# Editing a minibinder against a concanavalin A-like protein

The target was a concanavalin A-like lectin/glucanases superfamily protein.

Target sequence: MTIDTATFTPIWSEEFDAPIEWGAIWVGDRTSAYRYCDHNPDDNKLDWLDPACVTVSGGVATFTATPAGRTLENGLQAWRTGLLTTEYSAEGFQVRTGDHVETRVKLPSGTGAWPALWTWRDGGNEVDSFEYHPDNPNLLELSNNVNRASTYYTDADAIAPDRWVTVGTTYGARSVEWYVNGACVFSDGTGVGDDWSAYPILNLSLSAGQWHPAPCDPAPITFAVDHLRVYREAARW

Starting minibinder: MKLISKLSPRMRKLLRELAKQARDRGDRELTQEEIFFVKRFINAVSKGGKVTFTPEDMKEIFEQLVEELEEEEEEEE

Backbone model:
């Protein structure tokens, strides 16, 4: 099954055509998914969130991670990095059951990079549209944590370091569907239920070294996003 | 063809350590270390193919690799 969103109008979109007005649509200094709001060392990551790490130019948001000069609660050295969440913003936009999201991203090549598009609300409601680790250069991790379904998708033609790829997810009531470059690559058959909603999150995490290697030198690590678009059947008049 | 033949010597050593920890071969979820091992394996052997691996596929792959390793070591004794 394939999907072509070029003929549809999104009900919500972020095109990164202007600098981010923090607090209006996006918040970048905290998420309720992190134990300490701006860092989360117990989840195998070195992140210390800083909105300055997300910059916009030419229709692209670039997330740049650098050593933070700070020590985490577990003794590891933090990295300053970027996160975009709609939680806590004035708009407070949430995706909901039936929505289709699409993002186009340039996958990082830096060792330790861990970019993702995912959702969060109320200590859960997590669906991961993708997670990526360059040490598995041709593999995306796809998860529905509402109903504990996950899969691993490999595709060396579409998924590689420093390559642009379009990722989509439909949050179906009875099946979540994941798309890579318009092709459905997984349908979990479990869904998110009829009354699910959550805040979308785009971020660049840094692996702490437990399961994937940590950064091996202080050079900046980057991840880029071209857009995030949300489609809803009711908006297709 | 045996899946274990596709492992490097370093990966076979790691599989051996994981196999020692995985003495009960009944139905169970893979540990995070086992999942990490299988993710590296499937990325290495997929060779540009468009392939989807479910958690059950991951478990089956791991169990087959352990089984093949143990058979090989029994023959060497």
């Amino acid at each position: 099954m394939t999907i072509d969103t070029a003929t549809f109008t999104p009900i919500w979109s972020e095109e990164f055509d202007a600098p981010i007005e923090w607090g209006a649509i996006w918040v970048g200094d905290r998420t309720s998914a992190y134990r300490y709001c701006d860092h989360n060392p117990d989840d195998n990551k070195l992140d210390w969130l800083d909105p300055a790490c997300v910059t916009v130019s030419g229709g692209v948001a670039t997330f740049t991670a650098t050593p933070a000069g700070r020590t985490l609660e577990n003794g590891l050295q933090a990295w300053r990095t970027g996160l975009l969440t709609t939680e806590y913003s004035a708009e407070g936009f949430q995706v909901r059951t039936g929505d289709h999201v699409e993002t186009r991203v340039k996958l990082p090549s830096g060792t330790g990079a861990w970019p993702a598009l995912w959702t969060w609300r109320d200590g859960g409601n997590e669906v991961d549209s993708f997670e990526y680790h360059p040490d598995n250069p041709n593999l995306l991790e796809l998860s529905n944590n509402v109903n504990r379904a996950s899969t691993y998708y490999t595709d060396a033609d579409a998924i590689a370091p420093d390559r642009w790829v379009t990722v989509g997810t439909t949050y179906g009531a009875r099946s979540v569907e994941w798309y890579v470059n318009g092709a459905c690559v997984f349908s979990d058959g479990t869904g998110v239920g009829d009354d699910w909603s959550a805040y979308p999150i785009l971020n660049l995490s840094l692996s702490a070294g437990q399961w994937h290697p940590a950064p091996c030198d202080p050079a900046p690590i980057t991840f880029a996003v071209d857009h995030l678009r949300v489609y809803r059947e009711a908006a297709r008049w | 063809m045996k899946l274990i033949s596709k492992l490097s010597p370093r990966m076979r050593k790691l599989l051996r350590e994981l196999a020692k920890q995985a003495r009960d071969r009944g139905d169970r979820e893979l540990t995070q270390e086992e999942i990490f091992f299988v993710k590296r394996f499937i990325n290495a052997v997929s060779k540009g193919g468009k392939v989807t691996f479910t958690p059950e596929d991951m478990k089956e792959i791991f169990e087959q690799l352990v089984e093949e390793l143990e058979e090989e070591e029994e023959e060497e004794e």

All structures and binding effects described here were predicted by computer, and none was measured in an experiment.

## 1. G48L/F53N

Computationally, the binder carrying G48L/F53N bound less well than the starting design, which remained the baseline. The binder's loop residue Gly48 had only grazed target Ala156 and Asp157, while its strand residue Phe53 had made backbone hydrogen bonds to target Thr151 and Tyr152. The candidate could not be placed reliably. Asparagine can make the same backbone bonds, so losing the aromatic ring or the flexible glycine may have been the problem.

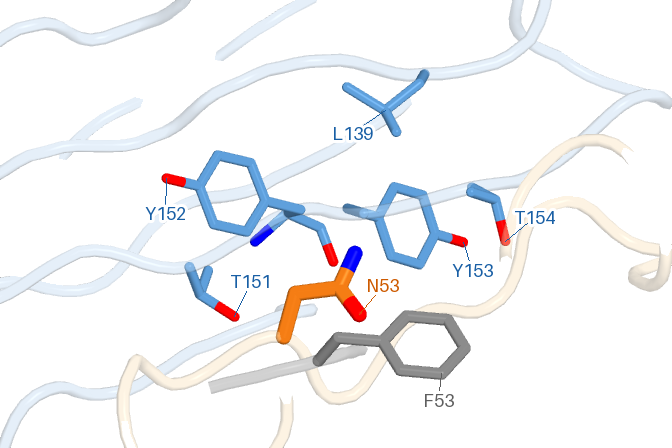
F53N overlaid on the baseline pose near target Thr151, Tyr152 and Thr154, with the old side chain gray, the new one orange and target residues blue. Dashes in these pictures mark polar contacts in a single prediction; some don't hold up in repeat predictions, and the text doesn't count them.

## 2. I35L/F36D

The I35L/F36D edits undermined the predicted interaction and left the binding geometry uncertain. On the binder's second helix, Phe36 had rested against target Trp211 and His212, while Ile35 had just reached target Tyr152. A small, charged aspartate is a poor substitute for a ring lying against other rings, making F36D the likelier cause.

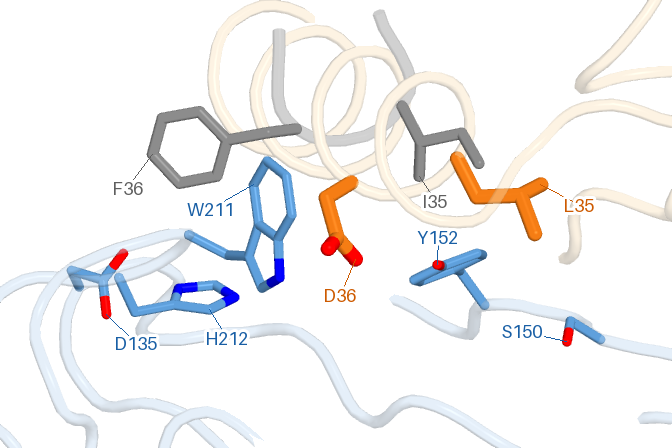
I35L/F36D with target Tyr152, Trp211 and His212.

## 3. Q32F/K50Y

When the binder took on Q32F/K50Y, its engagement with the target was predicted to be impaired. In the baseline, helix residue Gln32 lay against target Trp211, and loop residue Lys50 against target Asp155. No dependable pose emerged. Removing a positive charge beside an aspartate could have hurt, as could the bulk of either new ring.

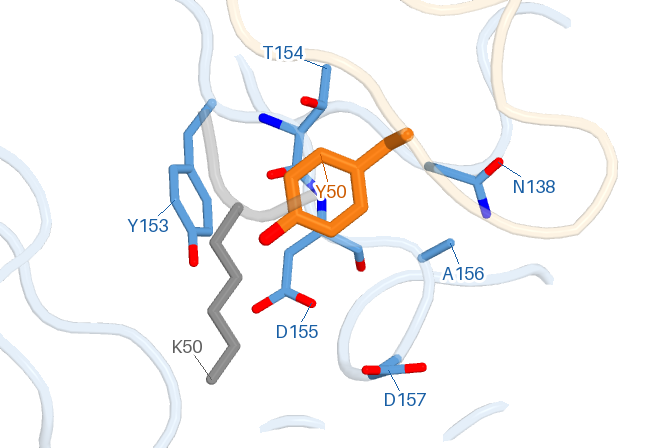
K50Y overlaid on the baseline pose near target Thr154, Asp155 and Asp157.

## 4. E33T/N43D

With E33T/N43D in place, the modelled binder held the target more loosely, without a well-defined position. On its second helix, Glu33 had contacted target Trp211, and Asn43 had touched target Asn136 and hydrogen-bonded to the backbone of Asn138. Aspartate lacks asparagine's side-chain hydrogen bond donor, and threonine tends to disfavor helices, so either edit could have contributed.

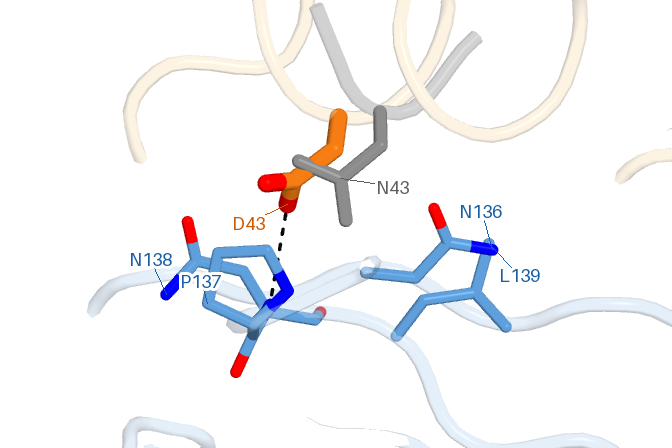
N43D beside the target segment from Asn136 to Leu139.

## 5. K39S/V51G

Candidate K39S/V51G was predicted to be strongly affinity-enhancing and became the baseline. The binder's helix residue Lys39 had formed a salt bridge with target Glu141 and a hydrogen bond with His212. Serine gave up both, stayed against target Tyr152 and hydrogen-bonded to Asn136. In the binder's strand, Gly51 kept valine's backbone pairing with target Thr154 and added further hydrogen bonding to it, while binder Pro55 lost contact with target Ser150.

Smaller side chains may have let the helix and strand settle more comfortably, outweighing the salt bridge, though neither edit was tested alone.

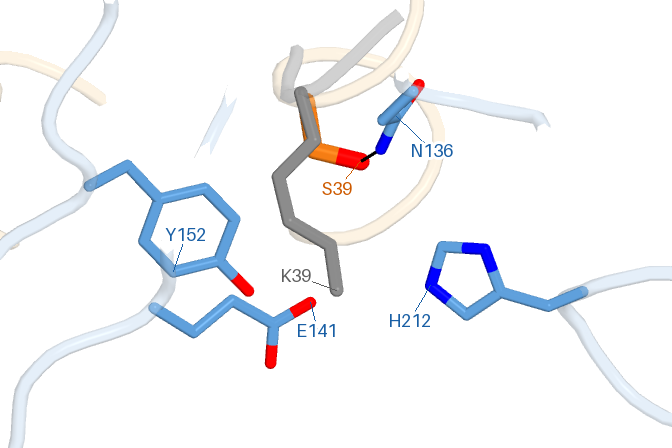
K39S among target Asn136, Glu141, Tyr152 and His212.

## 6. Q32D/T52V

In the calculations, the binder carrying Q32D/T52V bound better than the baseline, and both edits were kept. Binder Asp32 lay against target Trp211 as glutamine had. On the binder's strand, Thr52 had contacted target Thr151 and Phe186 and hydrogen-bonded to the backbone of Val185, whereas valine nestled against Tyr153 and Phe186. A nonpolar side chain plausibly suited those aromatic neighbors better. Elsewhere, binder Pro55 gained contact with target Ala149 and Ser150, and binder Phe53 lost its bond to target Thr151.

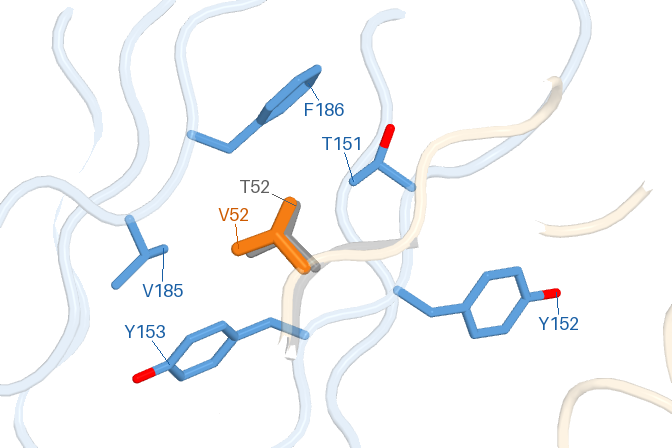
T52V with target Thr151, Tyr153, Val185 and Phe186.

## 7. F36W/M58S

F36W/M58S left the predicted interaction essentially undisturbed, and the baseline stayed. Binder Trp36 met target Trp211 and His212 as phenylalanine had, suggesting room for a larger ring. On the third helix, Ser58 hardly reached target Tyr152, where methionine had packed, and binder Ile42 lost contact with target Leu139. Either these losses mattered little or the larger ring offset them.

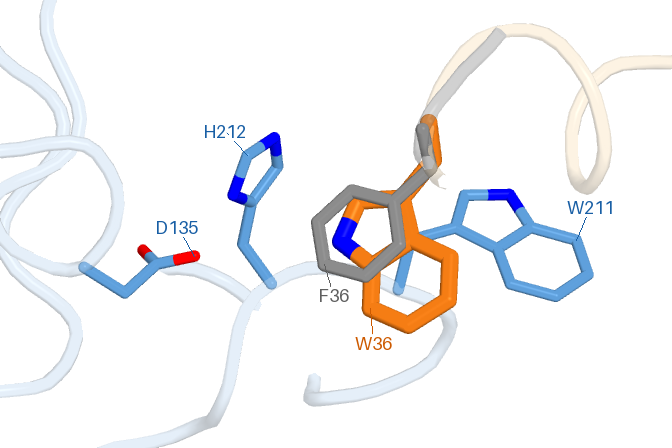
F36W beside target Asp135, Trp211 and His212.

## 8. R40Y/N43W

Taking on R40Y/N43W was expected to impair the binder's engagement. On the second helix, Arg40 had held target Asp135 through a salt bridge and a hydrogen bond to its backbone, while tyrosine merely brushed it. Binder Trp43 still contacted target Asn136 and bonded to Asn138, but traded Leu139 for Pro137. Binder Ile42 also lost its hold on target Leu139 and Tyr152. New backbone hydrogen bonds from binder Gly48 and Gly49 to target Ala156 and Thr154 apparently could not compensate.

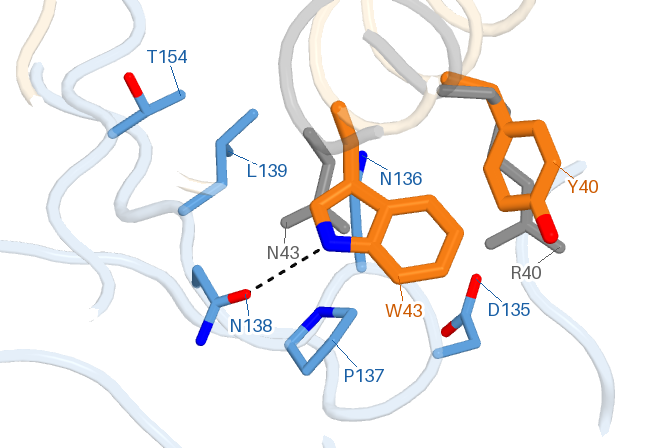
R40Y/N43W along the target segment from Asp135 to Leu139.

## 9. E33N/F36H

Once E33N/F36H was introduced, the binder was predicted to bind far more loosely and had no trustworthy pose. Its helix residues Glu33 and Phe36 had both leaned on target Trp211, with Phe36 also meeting His212. Histidine is smaller and more polar than phenylalanine or tryptophan, so this patch may need a broad hydrophobic ring, although E33N could share the blame.

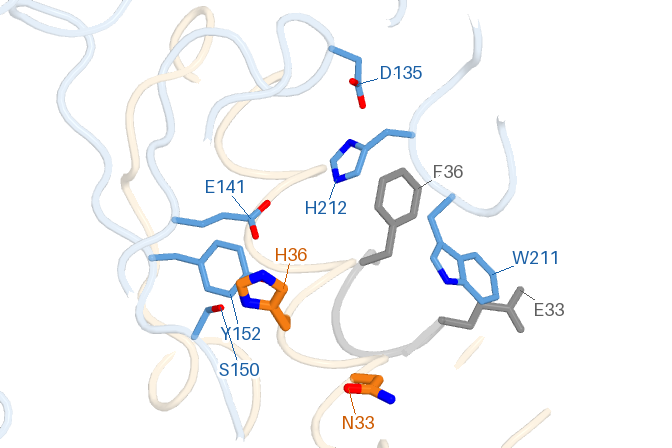
E33N/F36H overlaid on the baseline pose near target Trp211 and His212.

## 10. F53E/M58W

Candidate F53E/M58W was computed to be sharply affinity-lowering. Binder Phe53 had paired its backbone with target Tyr152 and rested against Thr154, while binder Met58 had packed against the same tyrosine. The new contacts could not be established. Glutamate may have put a charge in a sheltered spot, and tryptophan may have crowded a position where serine had seemed acceptable.

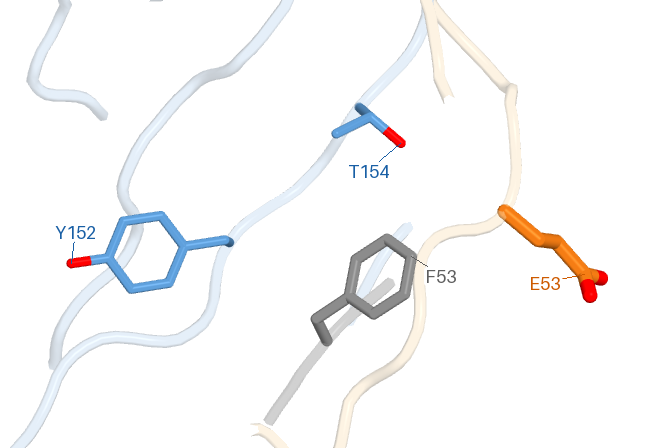
F53E overlaid on the baseline pose beside target Tyr152 and Thr154.

## 11. E33D/S39A

Computationally, the binder carrying E33D/S39A bound comparably to the baseline, and the pair was not kept. On the second helix, Asp33 replaced glutamate's packing against target Trp211 with a hydrogen bond. Binder Ala39 stayed against target Tyr152 but lacked serine's hydrogen bond to Asn136, suggesting that this bond was dispensable.

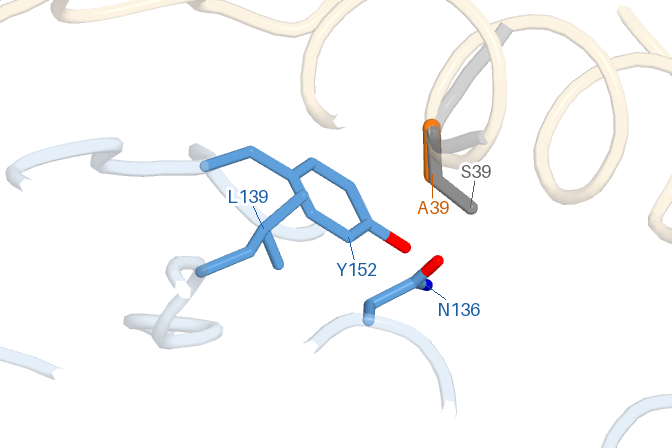
S39A with target Asn136, Leu139 and Tyr152.

## 12. I42Y/S46G

The I42Y/S46G edits severely undermined the modelled interaction. The binder's helix residue Ile42 had fitted against target Leu139, Tyr152 and Thr154, and its loop residue Ser46 had also touched Thr154. The candidate found no convincing placement. Tyrosine may have been too large for the space, while glycine may have loosened the loop after the helix.

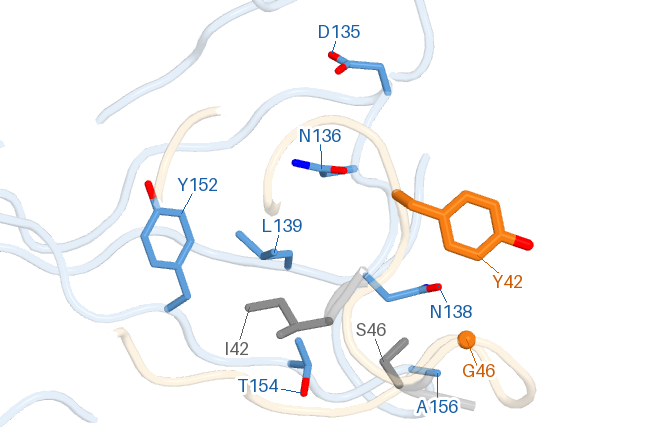
I42Y/S46G overlaid on the baseline pose near target Leu139, Tyr152 and Thr154.

## 13. R40Q/P55D

When the binder took on R40Q/P55D, its predicted engagement was greatly impaired and its pose became unclear. Binder Arg40 had formed a salt bridge with target Asp135, which neutral glutamine cannot do. Pro55, at the start of the binder's third helix, had rested on target Ala149 and Ser150, a surface that may suit a compact nonpolar ring better than an acid.

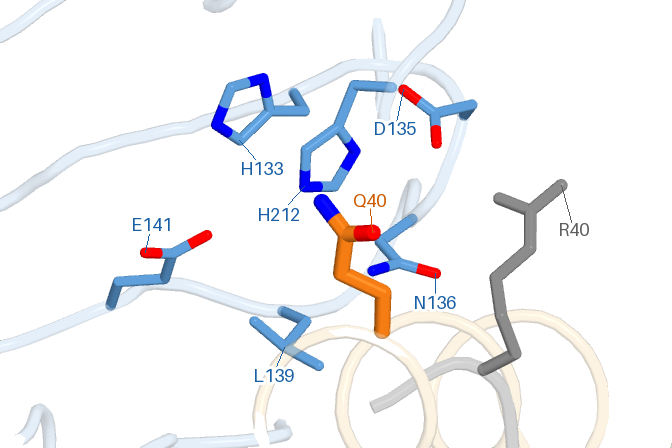
R40Q overlaid on the baseline pose near target Asp135 and Asn136.

## 14. G51V/V52T

With G51V/V52T, the binder was computed to hold the target much more loosely, in no reliable orientation. These edits restored the starting strand, replacing Gly51, which had bonded to target Thr154, and Val52, which had contacted target Tyr153 and Phe186. Binder Asp32 and Ser39 were still present, so the earlier gains appeared to depend on at least one of the strand edits.

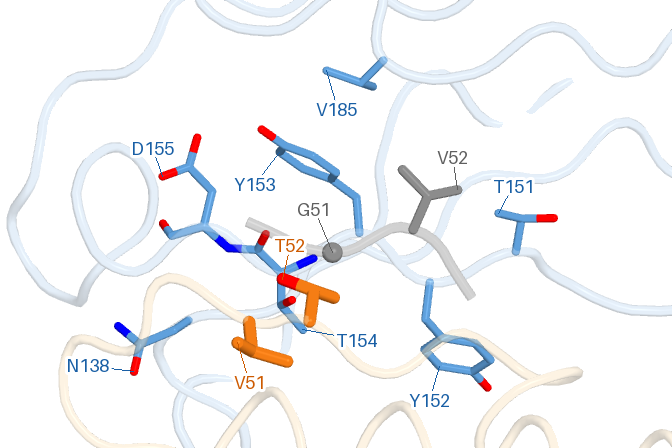
G51V/V52T overlaid on the baseline pose near target Tyr153, Thr154 and Val185.

## 15. S39A/N43S

Candidate S39A/N43S was predicted to be affinity-enhancing and became the baseline. Binder Ala39 again kept its contact with target Tyr152 and gave up the bond to Asn136. A helical turn away, Ser43 retained asparagine's packing against target Asn136 and Leu139. Where asparagine had bonded to the backbone of target Asn138, serine engaged that residue through both its own side chain and its backbone. Binder Ser46 gained a backbone bond to Asn138 too, although binder Ile42 lost contact with target Tyr152.

Since S39A had appeared neutral alongside E33D, this network around Ser43 was the likelier source of the gain, but N43S was never tested alone.

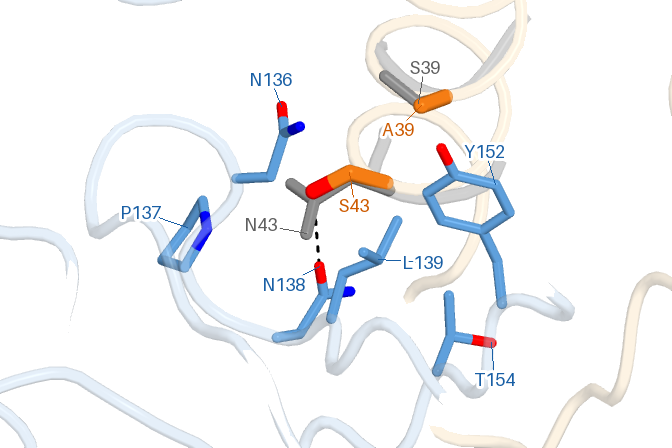
S39A/N43S with target Asn136, Asn138, Leu139 and Tyr152.

## 16. I42H/K47I

In the models, the binder carrying I42H/K47I bound far less well than the baseline and could not be positioned with confidence. Binder Ile42 had packed against target Leu139, whereas loop residue Lys47 had only skimmed target Ala156. Placing a polar ring against leucine seemed the more probable cause, echoing the candidate with tyrosine there.

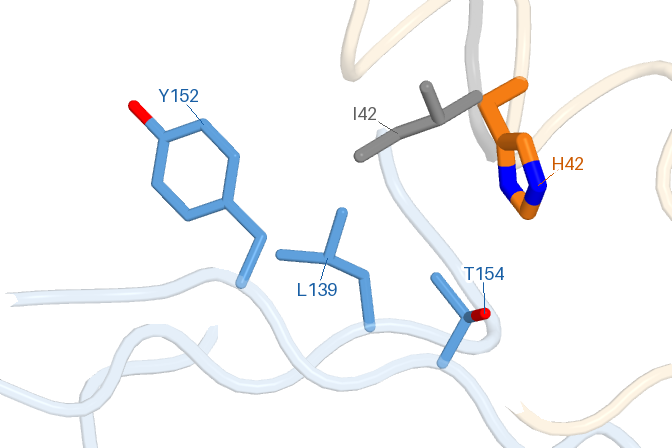
I42H overlaid on the baseline pose near target Leu139, Tyr152 and Thr154.

## 17. E29Y/G48A

E29Y/G48A weakened the predicted interaction. Both edits lay in binder loops: position 29 made no lasting target contact before or after, and Ala48, like glycine, only grazed target Ala156. These contacts did not explain the result. The effect may have been indirect, since binder Ile42 lost contact with target Leu139 and binder Ser43 lost its bonds to target Asn138.

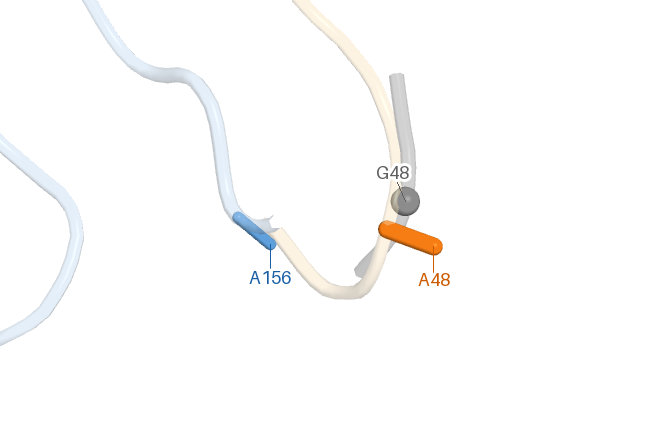
G48A beside target Ala156.

## 18. E29M/P55E

With E29M/P55E, the binder's engagement was expected to be impaired, so the baseline stood. Binder Met29, like glutamate, found no steady partner on the target. Binder Glu55 kept proline's contacts with target Ala149 and Ser150 and added a hydrogen bond to the Ser150 backbone. However, binder Ile42 and Ser43 again lost their packing and bonds with target Leu139 and Asn138, which may have outweighed the addition.

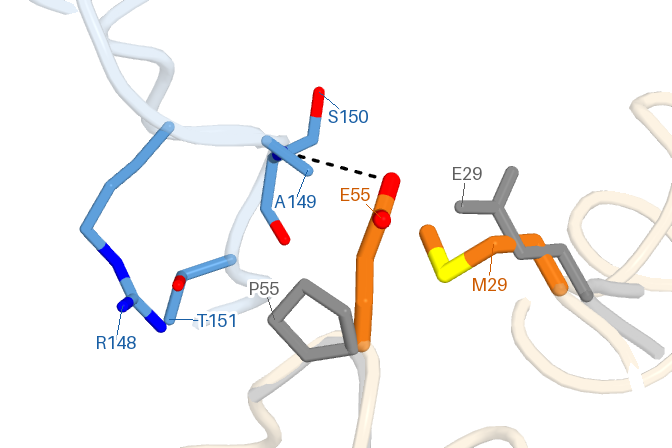
E29M/P55E with target Arg148, Ala149, Ser150 and Thr151.

## What this target wants from a binder

The best design was candidate 15, which differed from the start by Q32D/K39A/N43S/V51G/T52V. It was predicted to bind far better than the starting design, with a confidently modelled interface.

Final sequence: MKLISKLSPRMRKLLRELAKQARDRGDRELTDEEIFFVARFISAVSKGGKGVFTPEDMKEIFEQLVEELEEEEEEEE

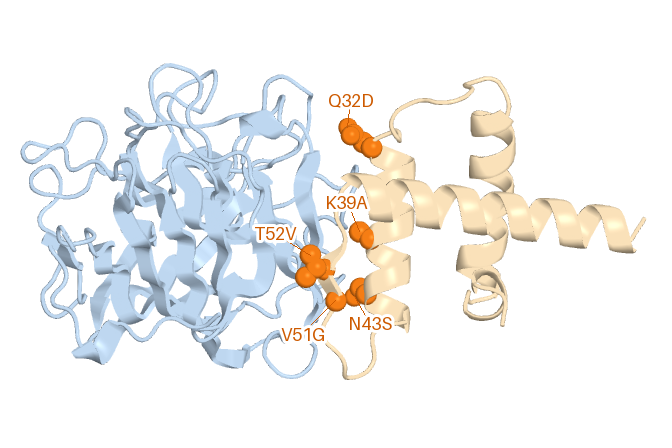
The final complex, with the target pale blue, the binder pale orange and side chains that differ from the start shown as orange spheres.

Along the binder's second helix, the predictions favored a large hydrophobic ring at position 36 against target Trp211 and His212, arginine at 40 opposite target Asp135, and isoleucine at 42 against target Leu139. Small residues suited the neighboring sites: alanine or serine at 39 against target Tyr152, and serine at 43 bonding to target Asn138. Acidic residues at binder positions 32 and 33 were accommodated beside target Trp211.

In the binder's strand, the predictions favored glycine at 51, valine at 52 and phenylalanine at 53. This combination paired the backbone with target Tyr152 and Thr154 and offered a nonpolar side chain to Tyr153 and Phe186. Just beyond it, binder Pro55 suited target Ala149 and Ser150.

Because edits came in pairs, what to avoid at any one position is an inference. The predictions disfavored binders with smaller polar residues at 36, no positive charge at 40, rings at 42, aspartate or tryptophan at 43, polar replacements at 53, acids at 55, or side chains in place of Gly48 and Gly51.